# Designing a minibinder for immunodominant antigen B

The target is immunodominant antigen B from Staphylococcus.

Target sequence: MNKIAKTFVAGSIVFGTALGISVSDEGVSHSEAQAATTPYYQYEGNAGNDPSFLLNEQFKNGIKYGKVTFNGVNVSARTVEGGKTTQKYDQTFSDYSKDDNIASNVNFSIKGNLTYEQVKDAYGKDLSKIKTPDKQPKGTGVYAYQSQNNGPTVFFEMKDGQVNEVNIGYGGYGG

Starting binder sequence: DKNFKNAKIYVFLGDEWFVLIIDRDKISDEELIEILKKLKKKGAKKFFFKMEQSLTNKIKKALKQ

Predicted complex (target, then binder):
């Protein structure tokens, strides 16, 4: 691997001594682009094929503080009148405003594997099941996560222990 | 004549989430709006609309008053 070391040594002694052992491993990190940016969680691409990001602590923090974007669209409590529906990648956005690049809600289907147990482990005591007229067994129905802050609600729609659809947002009234 | 559809509304009331399943063949938009106004007066704090954007827009406009 030490191609970096060889190249850096030819270029600079400081680089030679700091060569790659720690720096290149360090450069891989985390909610990236973020060193000089806002604390937003920025998701890019299709979301439903690999839904594991929904279990990520940085994503959950973004939800908690209302700091989440999907493909540049900000999921926002602020909406415009007469908002429209639009689609980007596998996401459908409601109350979308192109000028402000906001939407009140994002929806996508889950094609990958995401289980009730995984969601319950990640969201724990703050996950509640939406009450319905008929009883539904554990792992079938809609489960909601709502942080104590002003962040959006996450709705996980599940069937037989598998999540098949996710809605994230503020809905139409009251958030 | 083929424009009836079920609509769903998740309602946060009493620190719990409930679902309303609306048979649009049996209730008008205006009747639905009145039901939602009553829920708001009873302390419903949040509505999450799972329906066409046009109906959502109509309801949100009516509930702002």
């Amino acid at each position: 691997m030490n191609k970096i070391a060889k190249t850096f040594v030819a270029g600079s002694i400081v680089f030679g001594t700091a060569l790659g052992i720690s720096v290149s491993d360090e450069g891989v990190s985390h909610s990236e682009a973020q060193a000089a940016t806002t604390p937003y969680y920025q998701y890019e691409g299709n979301a439903g094929n690999d839904p594991s990001f929904l279990l990520n602590e940085q994503f959950k923090n973004g939800i908690k503080y209302g700091k989440v974007t999907f493909n540049g669209v900000n999921v926002s409590a602020r909406t415009v009148e007469g908002g429209k529906t639009t689609q980007k990648y596998d996401q459908t956005f409601s109350d979308y405003s192109k000028d402000d690049n906001i939407a009140s809600n994002v929806n996508f289907s889950i094609k990958g594997n995401l289980t009730y147990e995984q969601v319950k482990d990640a969201y724990g005591k703050d996950l509640s099941k939406i009450k319905t007229p008929d009883k539904q067994p554990k792992g079938t129905g809609v489960y909601a996560y709502q942080s104590q802050n002003n962040g959006p609600t996450v709705f996980f729609e599940m069937k037989d222990g598998q999540v098949n659809e996710v809605n994230i947002g503020y809905g139409g009234y009251g958030g | 004549d083929k424009n009836f559809k079920n609509a769903k509304i998740y309602v946060f009331l009493g620190d719990e989430w409930f679902v309303l399943i609306i048979d649009r063949d049996k209730i008008s938009d205006e009747e639905l709006i009145e039901i939602l106004k009553k829920l708001k007066k009873k302390g419903a704090k949040k509505f999450f609309f799972k329906m066409e954007q046009s109906l959502t827009n109509k309801i949100k406009k009516a509930l702002k008053q």

All structures and binding outcomes here are computational predictions, and none has been measured.

## The binder's strands against the target's sheet

Problem: Binder Lys50, on strand 3, forms salt bridges with target Glu157 and Glu165. How does K50L compare with the starting design, the initial baseline?

Solution: The two are about level in the prediction, and the swap is not kept. Leu50 only grazes target Glu157 and Asn167, while binder Trp17 gains contact with target Thr153. The salt bridges may contribute little overall.

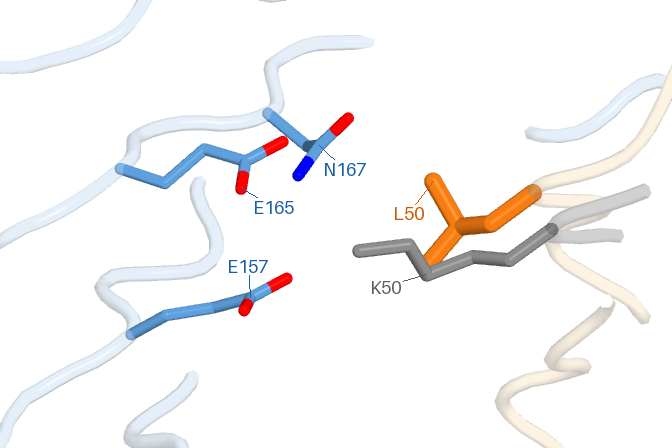
K50L near target Glu157, Glu165 and Asn167, with the old side chain gray, the new one orange and target residues blue. The close-ups each come from a single predicted structure, whose polar contacts are dashed; only those that persist from model to model count as bonds in the text.

Problem: Binder Val19, on strand 2, shares a backbone hydrogen bond with target Lys131 and rests against Thr132. What does V19A do?

Solution: It is predicted to boost binding and becomes the baseline. Ala19 keeps the backbone bond but leaves Thr132. Binder Trp17 reaches target Thr153, and strand 3 gives up contacts with target Gly172, Tyr173 and Gly175. A smaller side chain may let the paired backbones settle more comfortably.

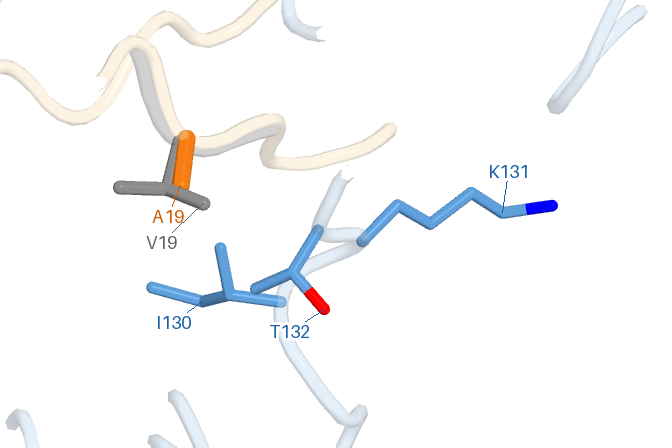
V19A beside target Ile130, Lys131 and Thr132, with the old binder laid onto the new pose.

Problem: Binder Tyr10, on strand 1, lies against target Ile130, Val142 and Phe155. How does Y10H fare?

Solution: This mutant comes out behind in the prediction. The binder shifts, His10 misses Val142, and binder Phe48 loses target Gly171. The smaller, more polar ring probably covers this hydrophobic patch less well.

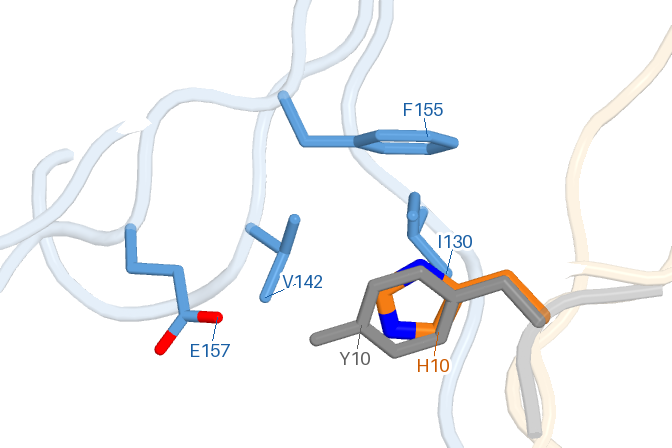
Y10H with target Ile130, Val142, Phe155 and Glu157.

Problem: On strand 3, binder Phe48 contacts target Asn105, Phe155, Asn167 and Gly171. What follows from F48L?

Solution: The swap is predicted to diminish binding. In a shifted pose, Leu48 trades Asn105 for target Gly169. Binder Trp17 loses target Ala144 and binder Lys46 loses its hydrogen bond to target Gln146, although binder Lys8 gains a salt bridge with target Glu157. A broad, flat ring likely suits this surface better than a branched chain.

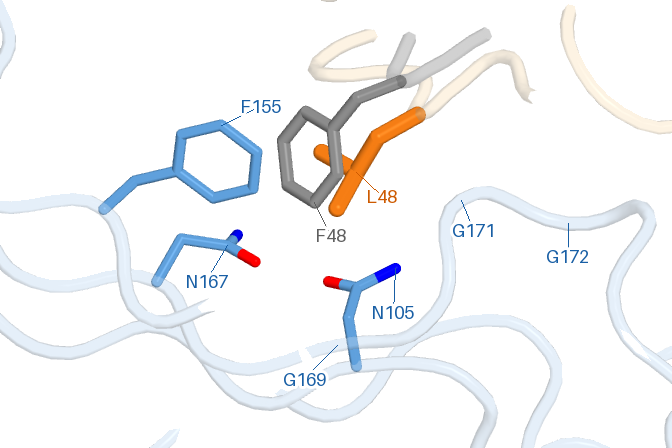
F48L among target Asn105, Phe155, Asn167, Gly169 and Gly171.

Problem: Y10I puts a branched hydrocarbon where the binder's tyrosine meets target Ile130, Val142 and Phe155. Where does this mutant land?

Solution: It lands far behind in the prediction. Ile10 does not reach Val142, and the binder moves. Its Phe48 exchanges target Asn167 for Tyr170, while its Lys60 and Leu63 meet target Tyr173. Hydrophobicity alone appears insufficient at position 10.

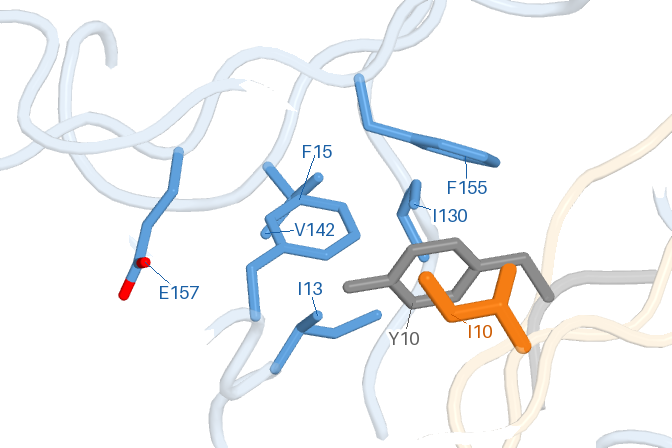
Y10I near target Ile130, Val142, Phe155 and Glu157.

Problem: Binder Phe47, on strand 3, only brushes target Gly171 in the baseline. What is the effect of F47L?

Solution: Predicted binding is about the same, so the baseline stands. The pose changes and Leu47 leans on target Tyr173, a contact that seems to bring no net advantage.

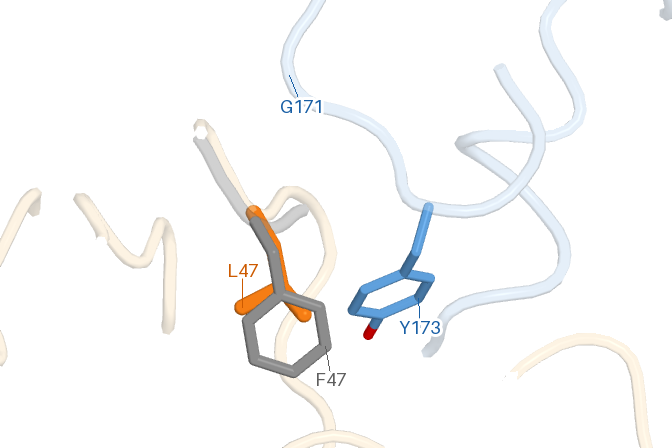
F47L beside target Gly171 and Tyr173.

Problem: Y10M replaces the binder ring that touches target Ile130, Val142 and Phe155 with a flexible chain. What happens?

Solution: The swap is predicted to diminish binding greatly. Met10 retains Ile130 and Phe155, but the binder shifts, and its Gln53 and Asn57 lose contacts in the target's Gly83–Lys84 loop. Histidine, isoleucine and methionine all miss Val142, suggesting that tyrosine's size and shape help seat the binder.

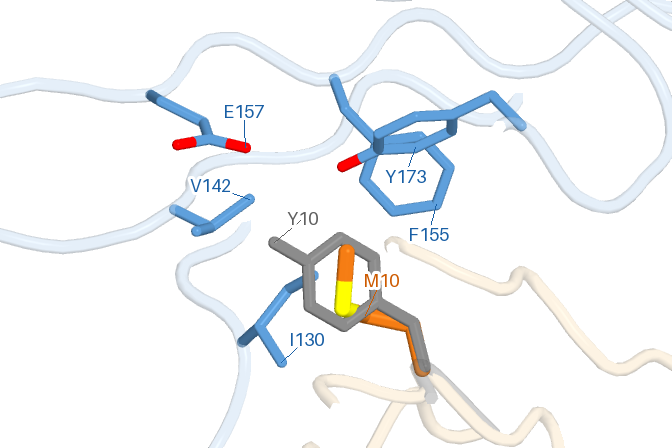
Y10M with target Ile130, Val142, Phe155 and Glu157.

## Strand 2 and the margins of the interface

Problem: Binder Ile22, on strand 2, has no consistent contact with the target. How does I22P compare?

Solution: It roughly ties in the prediction and is not adopted. Pro22 also makes no lasting contact, though binder Leu63 gains target Tyr173. Proline often disrupts strands, but this position seems to tolerate it.

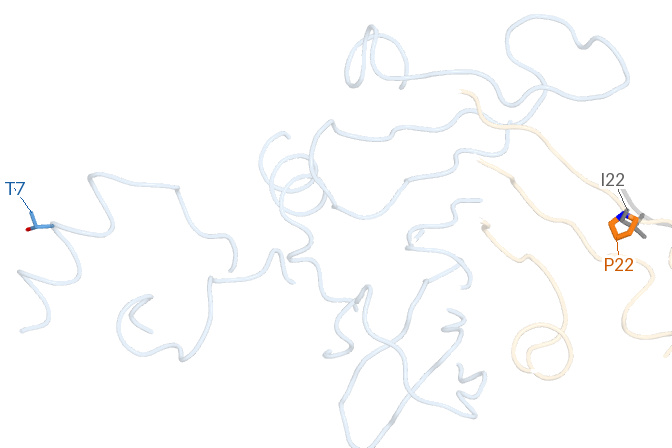
I22P shown with target Thr7.

Problem: Binder Glu16, on strand 2, lies along target Lys131 and forms a salt bridge with it. What does E16N do?

Solution: The mutant falls behind in the prediction. Asn16 still touches Lys131 but, being neutral, cannot form the salt bridge. That loss probably outweighs a new contact between binder Leu63 and target Tyr173.

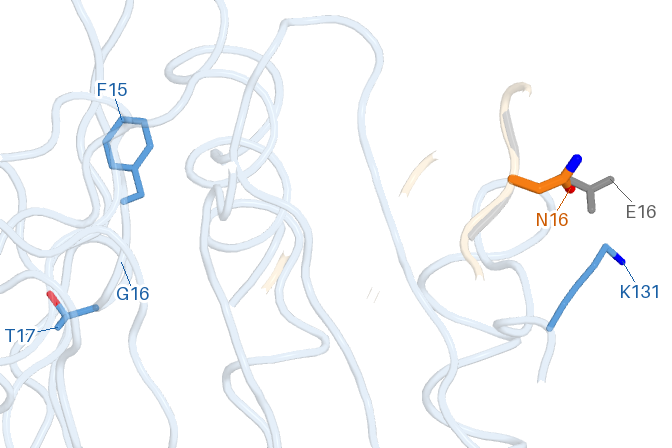
E16N near target Lys131, Phe15, Gly16 and Thr17.

Problem: Glu52, in a binder loop, skims target Tyr173. What comes of E52L?

Solution: The prediction is essentially unchanged, and Glu52 stays. The pose shifts and Leu52 finds no stable partner, so the added hydrophobic surface apparently goes unused.

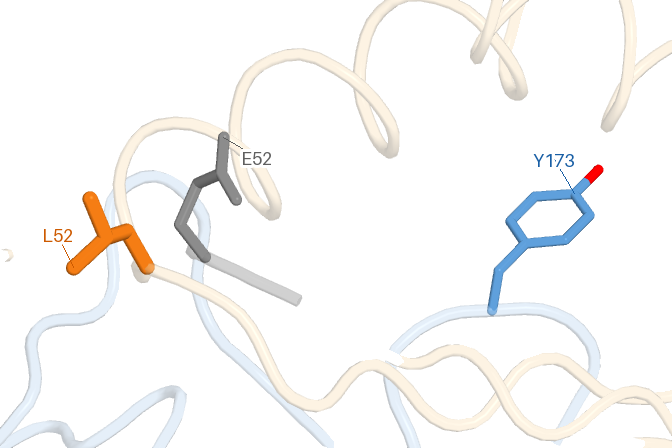
E52L shown with target Tyr173.

Problem: Binder Ile21, on strand 2, makes glancing contact with target Thr7, Ala10 and Pro133. How does I21W fare?

Solution: It comes out about even in the prediction and is set aside. Trp21 settles against target Thr132 as the binder moves, but the extra bulk seems to add little.

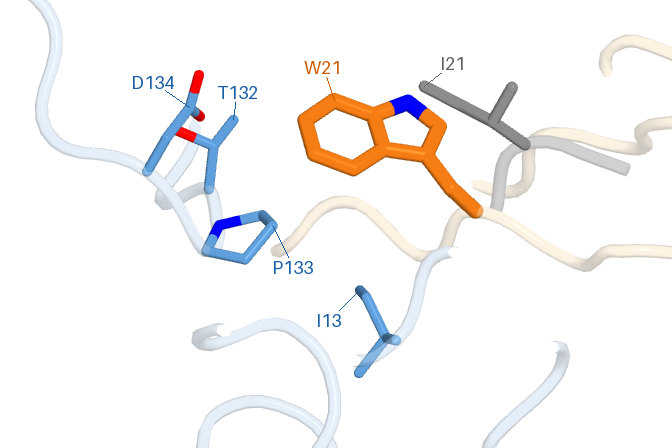
I21W near target Thr132, Pro133 and Asp134.

## Strand 3 and the target's glycine-rich tail

Problem: F47M changes the binder phenylalanine that lightly touches target Gly171. What is the result?

Solution: The mutant comes out ahead in the prediction, so the baseline now carries V19A and F47M. In a shifted pose, Met47 forms a backbone hydrogen bond with Gly171 and rests on target Tyr173. Binder Leu63 and Lys64 gain target Tyr173 and Gly174, respectively, while binder Phe48 leaves Gly171. Leucine at position 47 also reaches Tyr173, so methionine's advantage may lie in flexibility that permits the backbone bond.

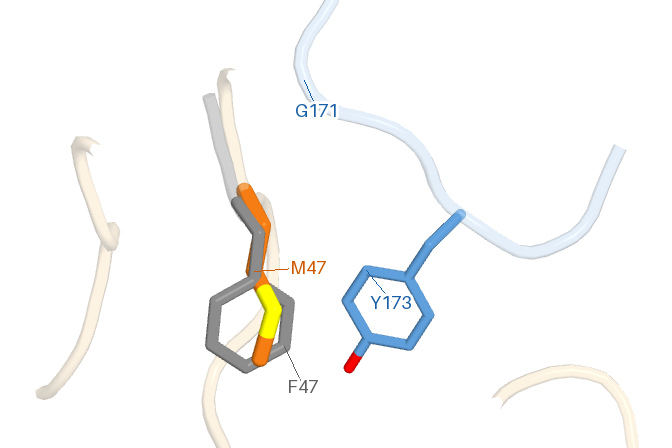
F47M beside target Gly171 and Tyr173.

Problem: Binder Phe48 now sits against target Asn105, Phe155, Asn167 and Gly169. What does F48S do?

Solution: It is predicted to diminish binding sharply. Ser48 keeps only Phe155, the pose moves, and binder Lys64 loses target Gly174. Together with F48L, this suggests that the site favors a large aromatic side chain.

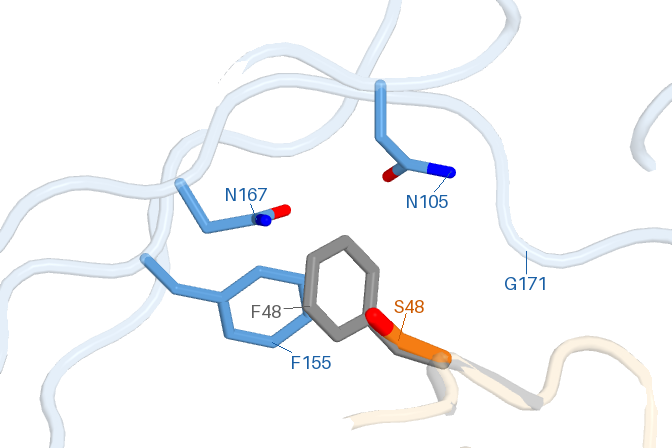
F48S among target Asn105, Phe155, Asn167 and Gly171, with the old binder laid onto the new pose.

## Around the target's charged side chains

Problem: Binder Phe18, on strand 2, lies against target Lys131. How does F18D compare?

Solution: It comes out behind in the prediction. Asp18 touches Lys131 in an altered pose, but no salt bridge appears. The ring is probably a better partner for the lysine's hydrocarbon stem, and aspartate is generally unfavorable in strands.

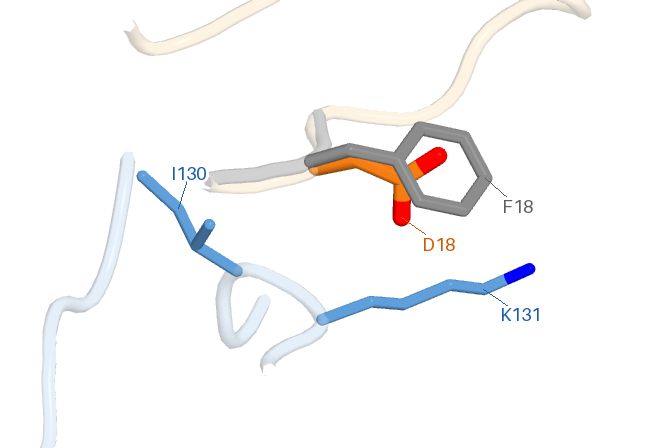
F18D beside target Ile130 and Lys131.

Problem: Binder Gln53, on helix 2, contacts target Gly83, Lys84 and Asp95, hydrogen bonding to both the backbone and side chain of Asp95. What follows from Q53K?

Solution: Binding is predicted to diminish. Lys53 makes a salt bridge with Asp95 and a hydrogen bond to the Gly83 backbone, and binder Lys46 adds packing against target Gln146. However, the pose shifts, breaking hydrogen bonds from binder Tyr10 to target Glu157 and from binder Met47 to target Gly171. Binder Phe48 also leaves target Asn105. Glutamine's amide, which both donates and accepts hydrogen bonds, may position the helix better.

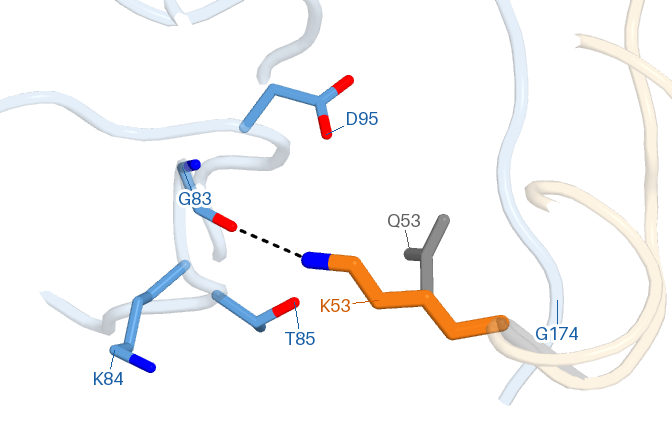
Q53K near target Gly83, Lys84 and Asp95, with the old binder laid onto the new pose.

Problem: Binder Lys8, on strand 1, has no persistent target partner. What is the effect of K8R?

Solution: Predicted binding holds about steady, and the baseline keeps Lys8. Arg8 forms a salt bridge with target Glu157, and binder Lys46 settles against target Gln146. As with K50L, charge pairing at Glu157 appears to matter little.

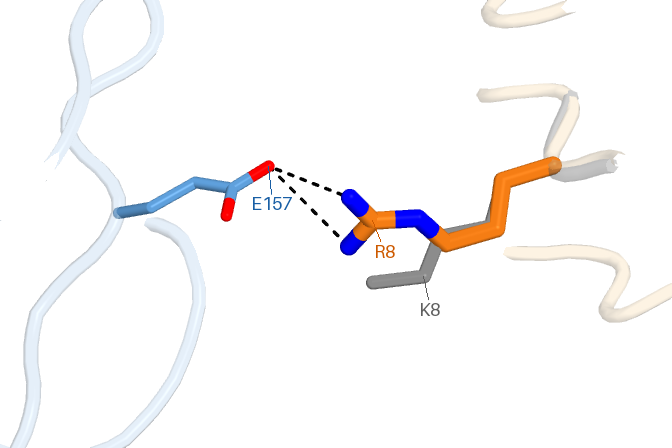
K8R and target Glu157, with the old binder laid onto the new pose.

## The hydrophobic patch and its acidic edge

Problem: Binder Trp17, on strand 2, covers target Ile130, Ala144, Thr153 and Phe155 and shares a backbone hydrogen bond with Lys131. How does W17G fare?

Solution: The swap is predicted to boost binding and joins the baseline. Gly17 keeps the backbone bond, binder Phe12 now meets Ile130 and Phe155, and binder Phe48 trades target Asn105 for Thr153. Binder Tyr10 loses its hydrogen bond to target Glu157, and binder Glu16 keeps only its salt bridge with Lys131. Removing the tryptophan may let neighboring rings fit the patch better.

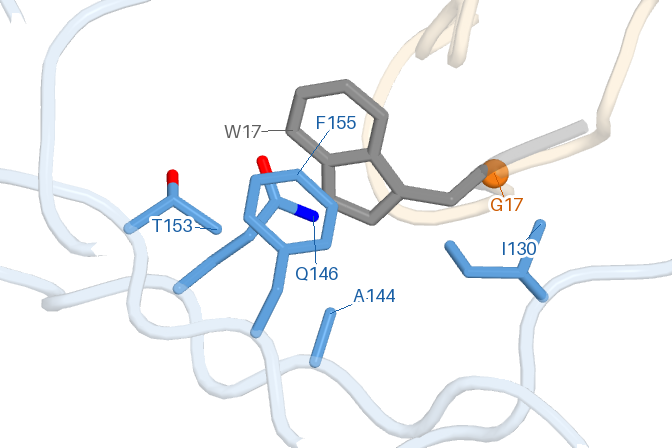
W17G with target Ile130, Ala144, Gln146, Thr153 and Phe155.

Problem: In this baseline, binder Lys50 still forms salt bridges with target Glu157 and Glu165. What does K50L do here?

Solution: The mutant is about level in the prediction and is not kept. Leu50 only grazes target Asn107, Glu165 and Asn167. New salt bridges from binder Lys8 to target Glu157 and from binder Lys64 to target Glu81 may offset any loss.

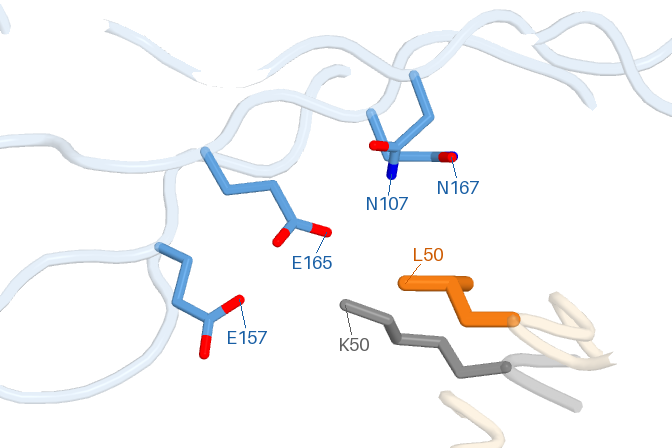
K50L near target Asn107, Glu157, Glu165 and Asn167.

## The whole interface

The best design combines V19A, F47M and W17G. It comes out far ahead of the start in the prediction, and its interface is modelled with confidence.

Final binder sequence: DKNFKNAKIYVFLGDEGFALIIDRDKISDEELIEILKKLKKKGAKKMFFKMEQSLTNKIKKALKQ

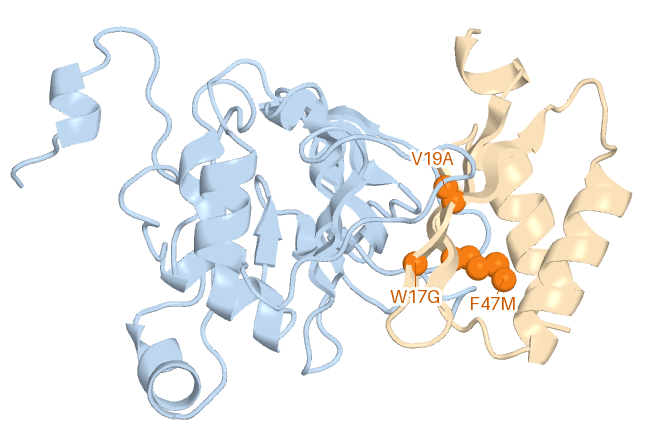
The final complex, with the target pale blue, the binder pale orange and side chains that differ from the start as orange spheres.

The predictions favor aromatic cover for the target surface around Ile130, Val142 and Phe155, supplied by binder Tyr10 and Phe48. Binder Phe12 joins them once position 17 is glycine, though it is never varied itself. Along strand 2, they favor small residues at 17 and 19 that keep their backbone bonds to target Lys131, with an acid at 16 and a ring at 18 engaging that same lysine. Methionine is preferred at binder position 47, against target Gly171 and Tyr173, and glutamine at 53, against target Asp95.

The swaps to avoid, by these predictions, are those that shrink or remove the rings at binder positions 10 and 48, neutralize Glu16, or replace Phe18 or Gln53 with a charge, even when an opposite charge is nearby. Changing salt bridges at target Glu157 and Glu165 makes little predicted difference, as do the swaps tried at binder positions 21, 22 and 52.